Designing an antibody against a Pseudomonas FtsK gamma domain

The target is an FtsK gamma domain-containing protein from Pseudomonas, and its sequence may represent just one domain.

Target sequence: MNPESVTHWMPRPADPAKQDPVDPLYREAVAAVVQTQRASVAFLQRFLGIGYNRAARIIEAMERDRIVSGMNRDGARAVLMLEVPHA

The site combines a helical stretch from Ala32 to Gln35 and Thr36, a loop carrying Arg38, a second helix carrying Ala42, Gln45, Arg46 and Phe47, and loops around Ile50 and Ala76. The binder is an antibody Fv, numbered sequentially along each chain.

Starting design: VH: EVQLVESGPALVKPTQTLTLTCSFSGFSVSTSGGEISWIRQPPGKALEWLALILLNENLQYITYSSSLKTRLTISKDTSKSQVVLTMTNMDPVDTATYYCARVIEENNTDVLFVDLWGRGTLVTVSS VL: QPVLTQPPSASGTPGQRVTISCSGSSSNFADLYISWYQQVPGTAPKLLIYGNNKRPSGVPDRFSGSKSATSASLAISGLQSEDEADYYCAAVDTYPGFALVFGGGTKLTVL

Folding the sequences together gives this model.
């Protein structure tokens, strides 16, 4: 039940962010995840050429932004966004 | 049903460039989320991975076997459901059955494997 | 990249249990997922096991897989004559780039 998932991808400025700064690769990572519908750390590692911990932090940021779900019991994540919105 | 079919010449001469085509059907690039790999097997010998390409029509991701990367080029035409491999400077040691294979990941986890193999096509490089 | 080592041959009699090993480096191998492929002579390989121990639909439950930090095993129980084939383990290393690595293969003979 996600009638407004596309409109929820518009992140706010990071003023209330108690989290790390946005990774410079974040937008490229989101585009790759949404276009392929693949939300795995391994995919981001090789697509972006980055280490495990950095890829994991990027995908956790996508969870906070509701681009991907949290992990289920099998460690899988659903991709919640069907298309990358235009800026 | 999902299929992968390799096509190309059965015989090439030394120094020639080999061109192989993998025609795939029964899945779309968006729903498969998958990648196509080329794998070869010299007669009586082990399987050897050659290259991989992401099928997505809007993204580019290509990798090659480190030992062969200067001789390999992989490309795709998603509108024709085809992946093409070229291998330059063929030598008799490159005589092998060449397989097209699909690599998938399990349910958006880190588990990757080959779930589907083509029948293979034997390429003999004359001596 | 990891090197996957398999015994070149294995044998058993019908009804018995046979295991085929696949060993690799302890640090890198421990983080990898192993898949197993059966290749009947003259045919393409076929997936038997993925994710160390999972069977795809259509593979009999007499095939099973296991993995430790340095080794993986394919077990075949209730051995049948049709199980005579070559068996390959494989791993995918995903960083710094994709690499698909196969073991050298094990020829299983059913006596």
């Amino acid at each position: 039940m996600n009638p407004e998932s596309v409109t929820h991808w518009m992140p706010r400025p990071a003023d209330p962010a108690k989290q790390d700064p946005v990774d410079p690769l974040y937008r490229e990572a989101v585009a790759a995840v949404v276009q392929t519908q693949r939300a795995s750390v391994a995919f981001l590692q090789r697509f972006l050429g980055i280490g495990y911990n950095r890829a994991a932090r990027i995908i956790e940021a996508m969870e906070r932004d509701r681009i991907v779900s949290g992990m289920n019991r099998d460690g899988a994540r659903a991709v919640l966004m069907l298309e990358v919105p235009h800026a | 049903e999902v299929q992968l079919v390799e096509s190309g010449p059965a015989l090439v001469k030394p120094t020639q460039t080999l061109t192989l085509t993998c025609s795939f059907s029964g899945f779309s690039v968006s729903t498969s989320g998958g990648e196509i790999s080329w794998i070869r097997q010299p007669p009586g010998k082990a399987l050897e991975w050659l290259a991989l390409i992401l099928l997505n029509e809007n993204l580019q991701y290509i990798t090659y076997s480190s030992s062969l990367k200067t001789r390999l080029t992989i490309s795709k035409d998603t509108s024709k459901s085809q992946v093409v491999l070229t291998m330059t400077n063929m030598d008799p040691v490159d005589t092998a059955t060449y397989y097209c294979a699909r690599v998938i990941e399990e349910n958006n986890t880190d588990v990757l494997f080959v779930d589907l193999w083509g029948r293979g096509t034997l390429v003999t490089v004359s001596s | 990249q990891p090197v996957l080592t398999q015994p070149p041959s294995a044998s058993g009699t019908p009804g018995q249990r046979v295991t085929i090993s696949c060993s690799g480096s302890s640090s890198n191998f421990a983080d990898l997922y192993i898949s197993w492929y059966q290749q009947v002579p003259g045919t393409a390989p076929k997936l038997l096991i993925y994710g160390n121990n999972k069977r795809p639909s259509g593979v009999p439950d007499r095939f099973s897989g296991s993995k430790s930090a340095t080794s993986a095993s394919l077990a075949i129980s209730g051995l049948q004559s049709e199980d005579e084939a070559d068996y390959y383990c494989a791993a995918v290393d995903t960083y710094p780039g994709f690499a698909l690595v196969f073991g050298g293969g094990t020829k299983l003979t059913v006596l």

All structures and outcomes here come from model predictions, and none has been measured. Each mutant is made from the best design so far, called the reference, and its mutations are kept only if it becomes the new reference.

1. Problem: Could light-chain p.Asp93Glu cost the binder some of its grip? Solution: No, the predicted grip stays as before. Neither acid makes steady contact with the target, so the extra length seems to have nothing to reach.

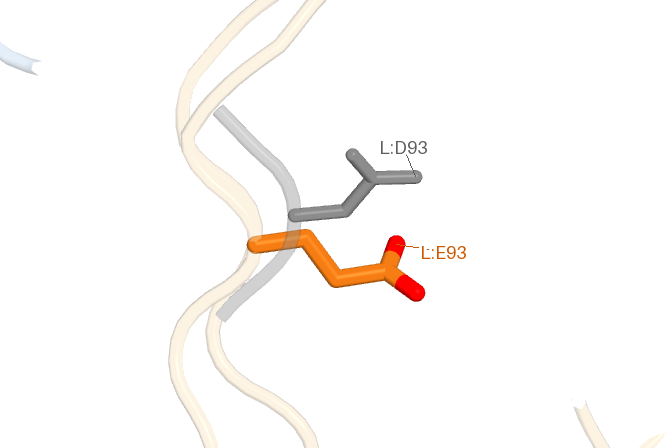
Light-chain p.Asp93Glu, with no target residue near enough to draw; close-ups show old side chains in gray, new ones in orange and target residues in blue. In every panel, a dashed line is a polar contact in that particular model; some don't hold up in repeat predictions, and the text doesn't count them.

2. Problem: Imagine a binder differing only by heavy-chain p.Ser30Gly. How would its affinity compare? Solution: Predicted affinity is roughly unchanged. Serine has no stable contact to lose, and glycine only brushes target Gln35.

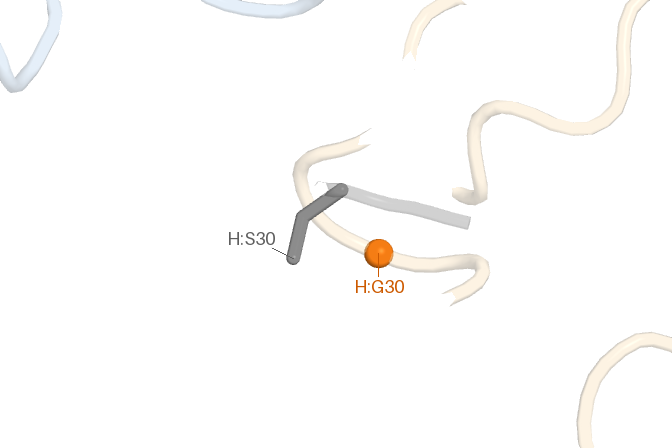
Heavy-chain p.Ser30Gly, with the old binder laid onto the new pose and no target residue in range.

3. Problem: With heavy-chain p.Leu52Glu, is binding tightened or loosened? Solution: Seemingly neither, in the model. Leucine grazes target Arg46, whereas glutamate forms a salt bridge with it. Losses elsewhere, including the hydrogen bond from heavy-chain Asn56 to the backbone of target Gln35, may cancel that gain.

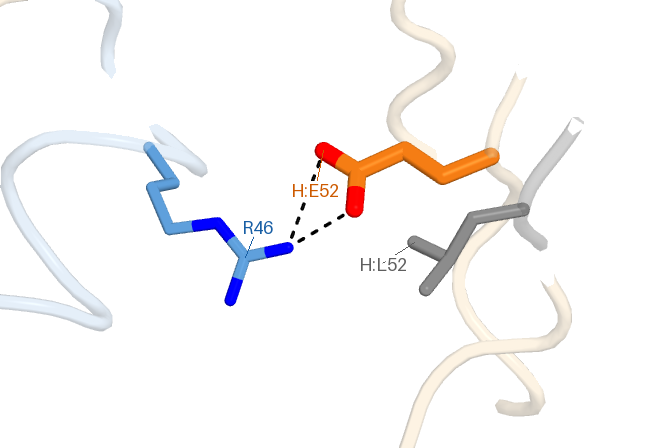
Heavy-chain p.Leu52Glu beside target Arg46.

4. Problem: Does heavy-chain p.Leu59Phe + p.Glu105Ser + p.Leu112Val make the binder bind better? Solution: No, predicted binding is far worse, and no reliable pose emerges. In the reference, Leu59 rests against target Ala32, Gln35 and Phe47, Glu105 pairs with target Arg38 and hydrogen-bonds to Ser40, and Leu112 is marginal. Crowding or the lost charge could be responsible, but the effects cannot be separated.

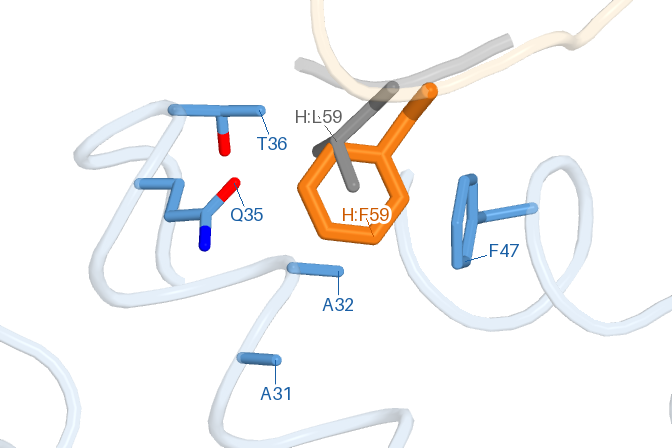
Heavy-chain p.Leu59Phe with target Ala32, Gln35, Thr36 and Phe47.

5. Problem: Is heavy-chain p.Asn58Ile + p.Gln60Gly + p.Leu112Ala likely to gain or lose affinity? Solution: It is predicted to lose a great deal. All three original residues touch the target only lightly, and Ile58 actually adds packing against target Gln35. However, heavy-chain Asn56 loses its backbone partner and Glu105 stops packing on target Arg38. Glycine may loosen the CDR-H2 loop, though no single mutation can be blamed.

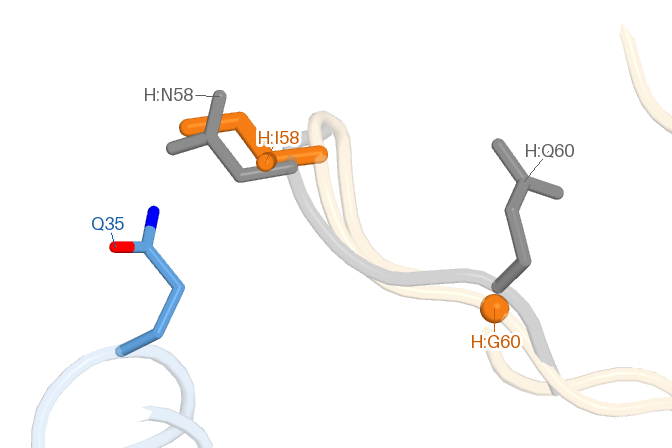
Heavy-chain p.Asn58Ile + p.Gln60Gly near target Gln35.

6. Problem: True or false: light-chain p.Tyr95Phe would cost some binding. Solution: False; predicted binding is retained. Both rings lie against target Gln45, Ile50 and Gly51, suggesting that the hydroxyl is dispensable.

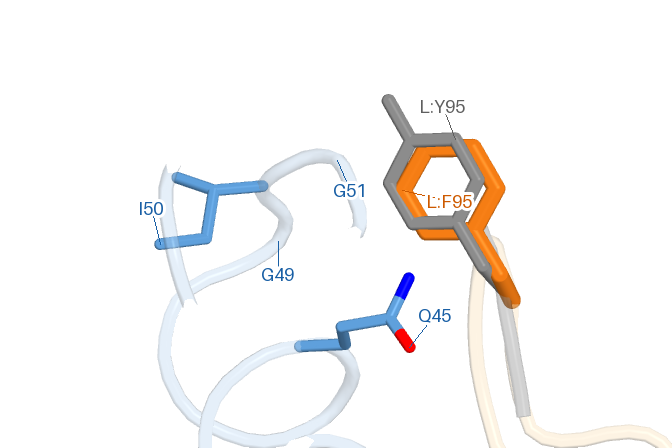
Light-chain p.Tyr95Phe with target Gln45, Gly49, Ile50 and Gly51.

7. Problem: Could heavy-chain p.Ser30Arg + p.Tyr61Glu + light-chain p.Phe98Tyr weaken the grip? Solution: Yes, the modelled grip loosens. Arg30 hardly reaches target Gln35. Glu61 still packs on target Arg46 and Phe47, and adds a backbone hydrogen bond with Arg46, while Tyr98 adds a hydrogen bond to target Arg38. Losing the ring at 61, or heavy-chain Glu105's packing on Arg38, might outweigh these gains, but the cause is not isolated.

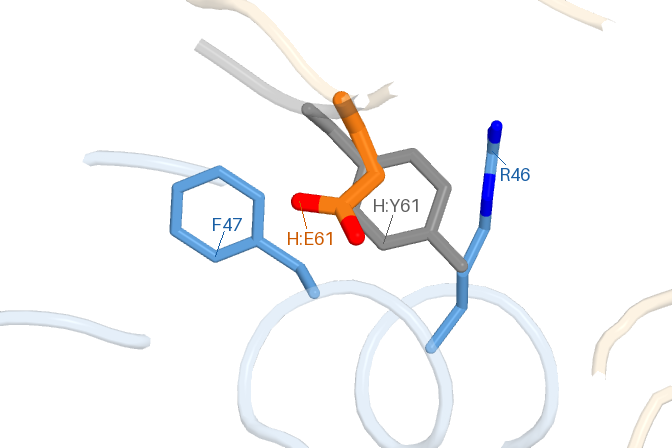
Heavy-chain p.Tyr61Glu with target Arg46 and Phe47.

8. Problem: Imagine changing only heavy-chain p.Asn56Asp. How would affinity compare? Solution: It is predicted to be lower. Asparagine hydrogen-bonds to the backbone of target Gln35 and packs on Thr36. Aspartate still bonds to Gln35 but loses both the backbone bond and the packing, plausibly because it has no amide to donate to a carbonyl.

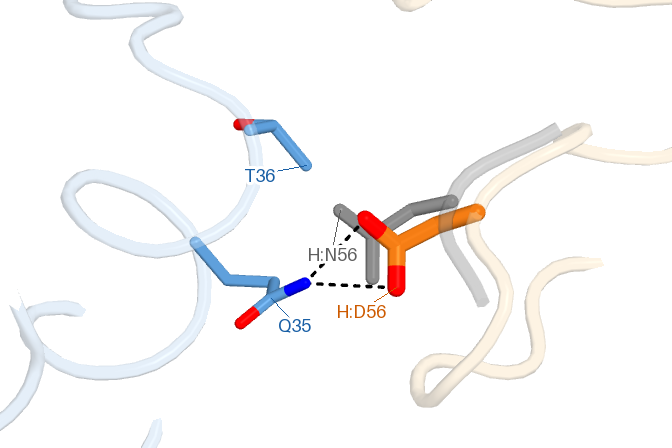
Heavy-chain p.Asn56Asp with target Gln35 and Thr36.

9. Problem: With heavy-chain p.Leu112Asp, is binding tightened or loosened? Solution: Tightened, according to the prediction, and this mutant becomes the reference. Leucine in this CDR-H3 position only skims target Arg38 and Arg46, while aspartate forms salt bridges with both. A negative charge shared between two arginines probably explains the gain.

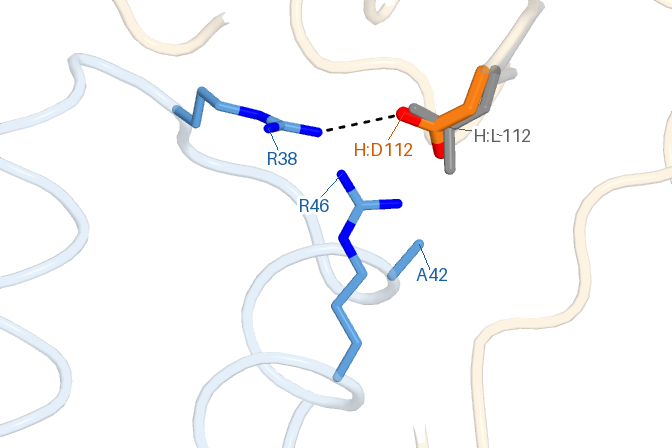
Heavy-chain p.Leu112Asp with target Arg38, Ala42 and Arg46.

10. Problem: Does heavy-chain p.Leu59Lys + p.Asn108Arg + light-chain p.Val92Asn improve binding? Solution: No, predicted binding drops sharply and the pose becomes uncertain. Leu59 loses its nonpolar character, and Asn108, which bonds to the backbone of target Gln37 and Arg77, becomes a long cation beside target Arg38. Val92 had little contact. Added positive charge may suit this basic site poorly, but individual effects are unknown.

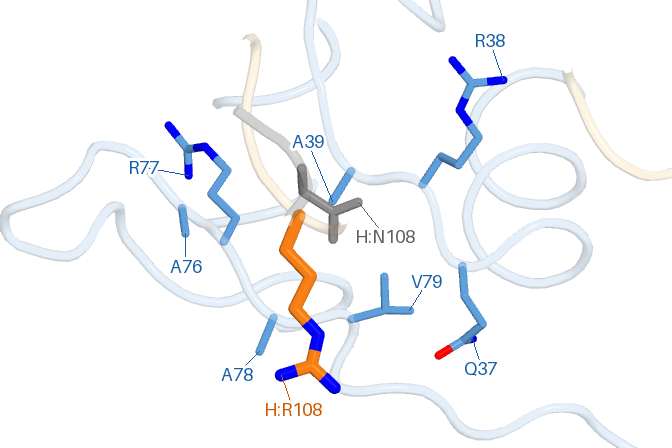
Heavy-chain p.Asn108Arg with target Gln37, Arg38, Ala39 and Arg77.

11. Problem: Is heavy-chain p.Leu59Arg + p.Tyr61Trp + light-chain p.Phe98Trp likely to gain or lose affinity? Solution: A large loss is predicted, with no dependable pose. The original residues pack around target Arg46 and Phe47, where larger replacements may not fit. As in the other combinations altering Leu59, its share of the loss is unresolved.

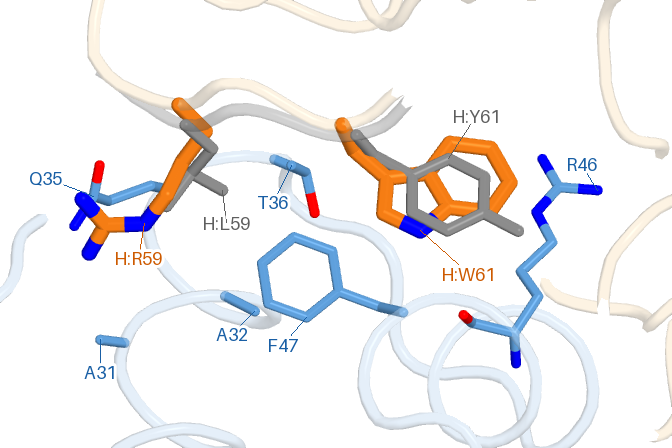
Heavy-chain p.Leu59Arg + p.Tyr61Trp, laid onto the earlier design's pose, near target Gln35, Arg46 and Phe47.

12. Problem: True or false: heavy-chain p.Thr109Ser would cost some binding. Solution: False; computed binding holds. Removing the methyl group ends the packing on target Ala76, so that contact appears to contribute little.

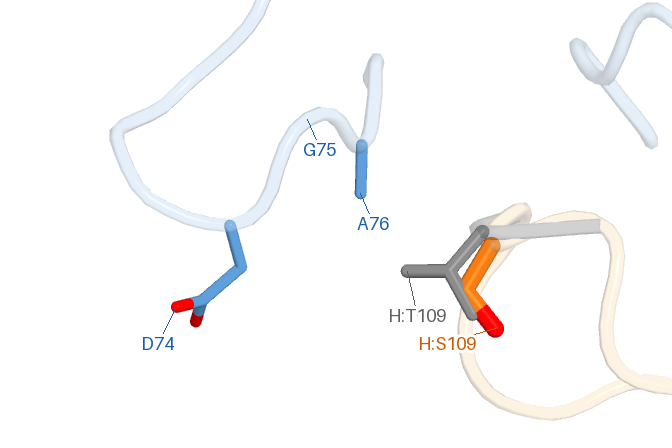
Heavy-chain p.Thr109Ser with target Asp74, Gly75 and Ala76.

13. Problem: Could heavy-chain p.Asn56Tyr cost the binder some grip? Solution: Yes, the predicted grip loosens. Tyrosine packs against target Gln35 and Thr36 but gives up the bond to the Gln35 backbone. Aspartate loses it too, which suggests that this bond is what recommends asparagine.

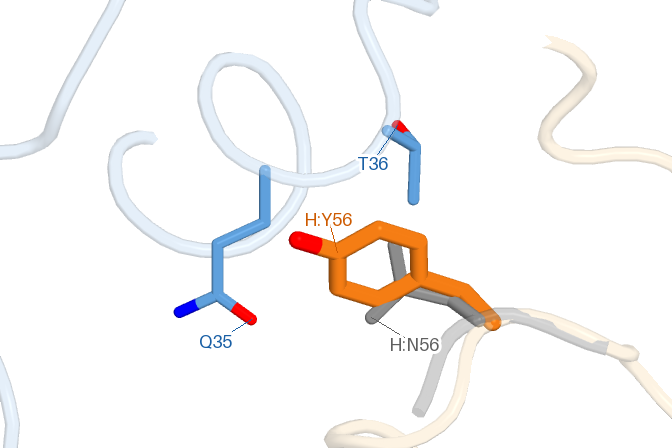
Heavy-chain p.Asn56Tyr with target Gln35 and Thr36.

14. Problem: Imagine a binder differing only by light-chain p.Gly97Arg. How would its affinity compare? Solution: Predicted affinity is higher, and this mutant becomes the reference. Both residues merely graze target Arg46. Elsewhere, heavy-chain Asn108 swaps a backbone partner, target Gln37, for Ala39, and light-chain Tyr95 leaves target Gly49. These contacts do not explain the gain.

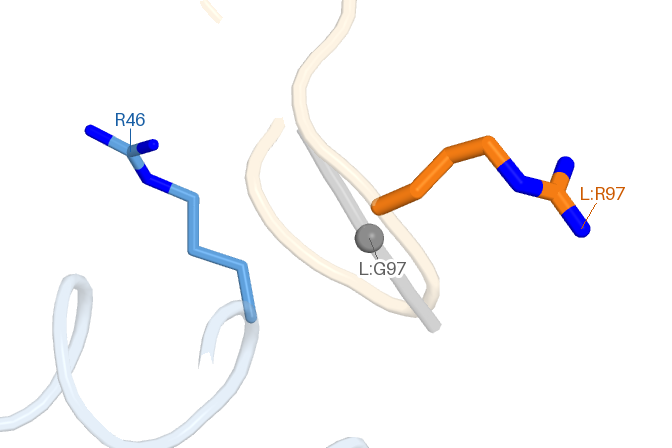
Light-chain p.Gly97Arg near target Arg46.

15. Problem: With heavy-chain p.Ser30Thr, is binding tightened or loosened? Solution: Apparently neither, by the prediction. Serine's faint touch on target Gln35 disappears, consistent with a position on the fringe of the interface.

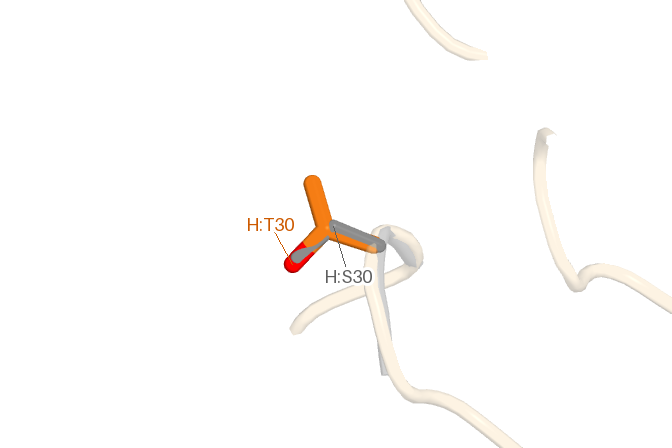
Heavy-chain p.Ser30Thr, with no target residue close enough to show.

16. Problem: Does light-chain p.Arg97Leu make the binder bind better? Solution: No, it is predicted to bind worse. Only a glancing contact with target Arg46 is lost, too little to be a clear explanation. Arginine outperforms both glycine and leucine here, perhaps through an indirect effect on the CDR-L3 loop.

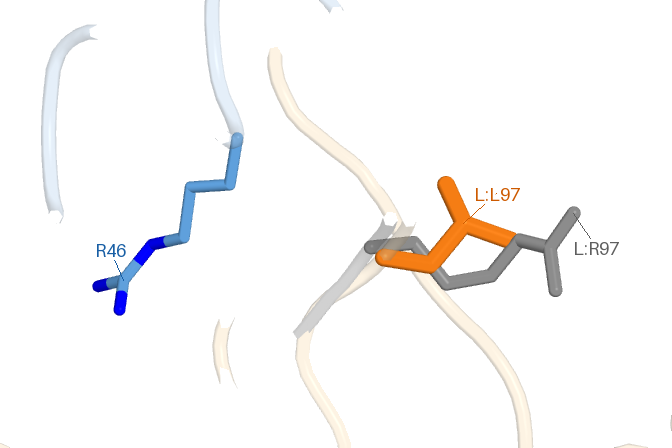
Light-chain p.Arg97Leu near target Arg46.

17. Problem: Is heavy-chain p.Leu59Ile likely to gain or lose affinity? Solution: Likely neither; predicted affinity holds. Isoleucine loses target Ala32 but keeps Gln35 and Phe47, and backbone bonds to target Arg46 appear elsewhere. A nonpolar side chain of the same size seems adequate.

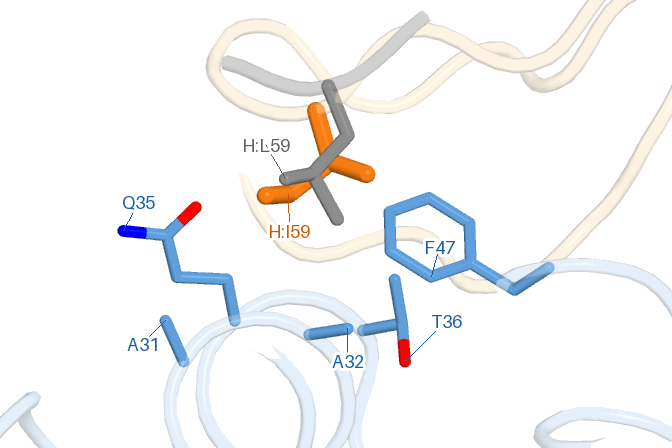
Heavy-chain p.Leu59Ile with target Ala32, Gln35, Thr36 and Phe47.

18. Problem: True or false: heavy-chain p.Glu57Pro + p.Ile104Val + light-chain p.Thr94Val would cost some binding. Solution: False; it gains predicted binding and becomes the reference. Positions 57 and 104 make no steady target contact before or after. Thr94 packs on target Ala42, whereas Val94 also reaches Gln45 and Arg46 and forms a backbone-to-backbone hydrogen bond with Arg46. Heavy-chain Tyr61 bonds to that backbone too. Valine may seat better and proline may stiffen CDR-H2, but the credit belongs to the combination.

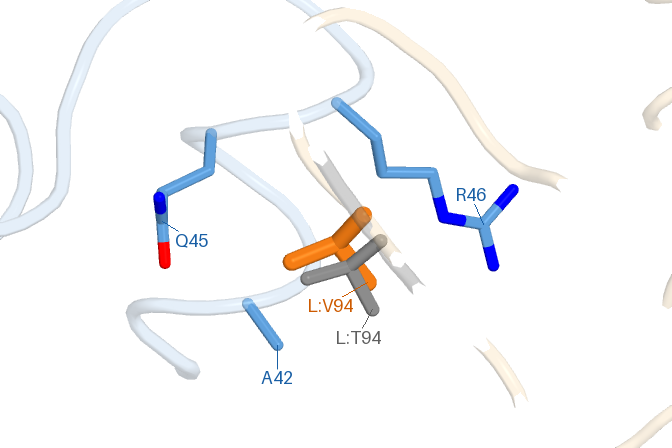
Light-chain p.Thr94Val with target Ala42, Gln45 and Arg46.

This last mutant is the overall best, with a confidently modelled interface and far better predicted binding than the start. It carries heavy-chain p.Glu57Pro + p.Ile104Val + p.Leu112Asp and light-chain p.Thr94Val + p.Gly97Arg.

Final design: VH: EVQLVESGPALVKPTQTLTLTCSFSGFSVSTSGGEISWIRQPPGKALEWLALILLNPNLQYITYSSSLKTRLTISKDTSKSQVVLTMTNMDPVDTATYYCARVVEENNTDVDFVDLWGRGTLVTVSS VL: QPVLTQPPSASGTPGQRVTISCSGSSSNFADLYISWYQQVPGTAPKLLIYGNNKRPSGVPDRFSGSKSATSASLAISGLQSEDEADYYCAAVDVYPRFALVFGGGTKLTVL

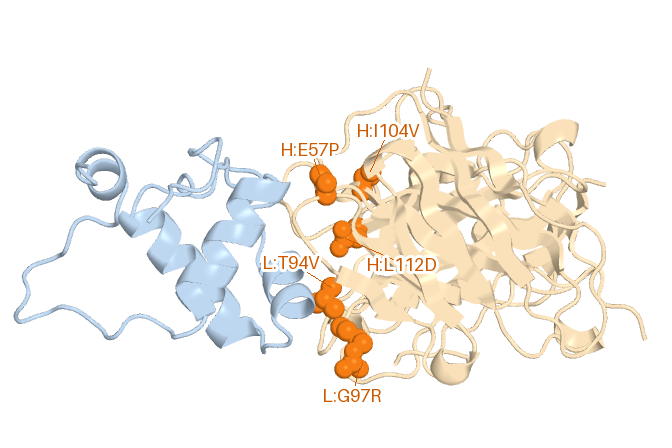
The final complex, with the target pale blue, the binder pale orange and side chains that differ from the start as orange spheres.

The predictions favor a binder that meets target Arg38 and Arg46 with well-placed acids. Heavy-chain Glu35 and Asp112 bridge both, and Glu105 pairs with Arg38. Placement matters, since an acid at heavy-chain 52 brings no net gain. Small polar side chains suit the target's exposed backbone: heavy-chain Asn56 at Gln35, Asn108 at Gln37, Ala39 and Arg77, and Asp110 at Val41 and Ala42.

Around these, the predictions favor leucine or isoleucine at heavy-chain 59 against target Phe47, and either tyrosine or phenylalanine at light-chain 95 against target Ile50 and Gly51. The best design also keeps the rings of heavy-chain Tyr61 and light-chain Phe98 on target Arg46, with light-chain Val94 alongside. Arginine is preferred at light-chain 97 for reasons that remain unclear, while heavy-chain 30 and 109 and light-chain 93 tolerate modest changes.

The predictions argue against aspartate or tyrosine at heavy-chain 56 and against trading light-chain Arg97 for leucine. Bulky or positive residues at heavy-chain 59, and replacements of heavy-chain Tyr61, Glu105 or Asn108, also call for caution, although that evidence comes only from combined mutations.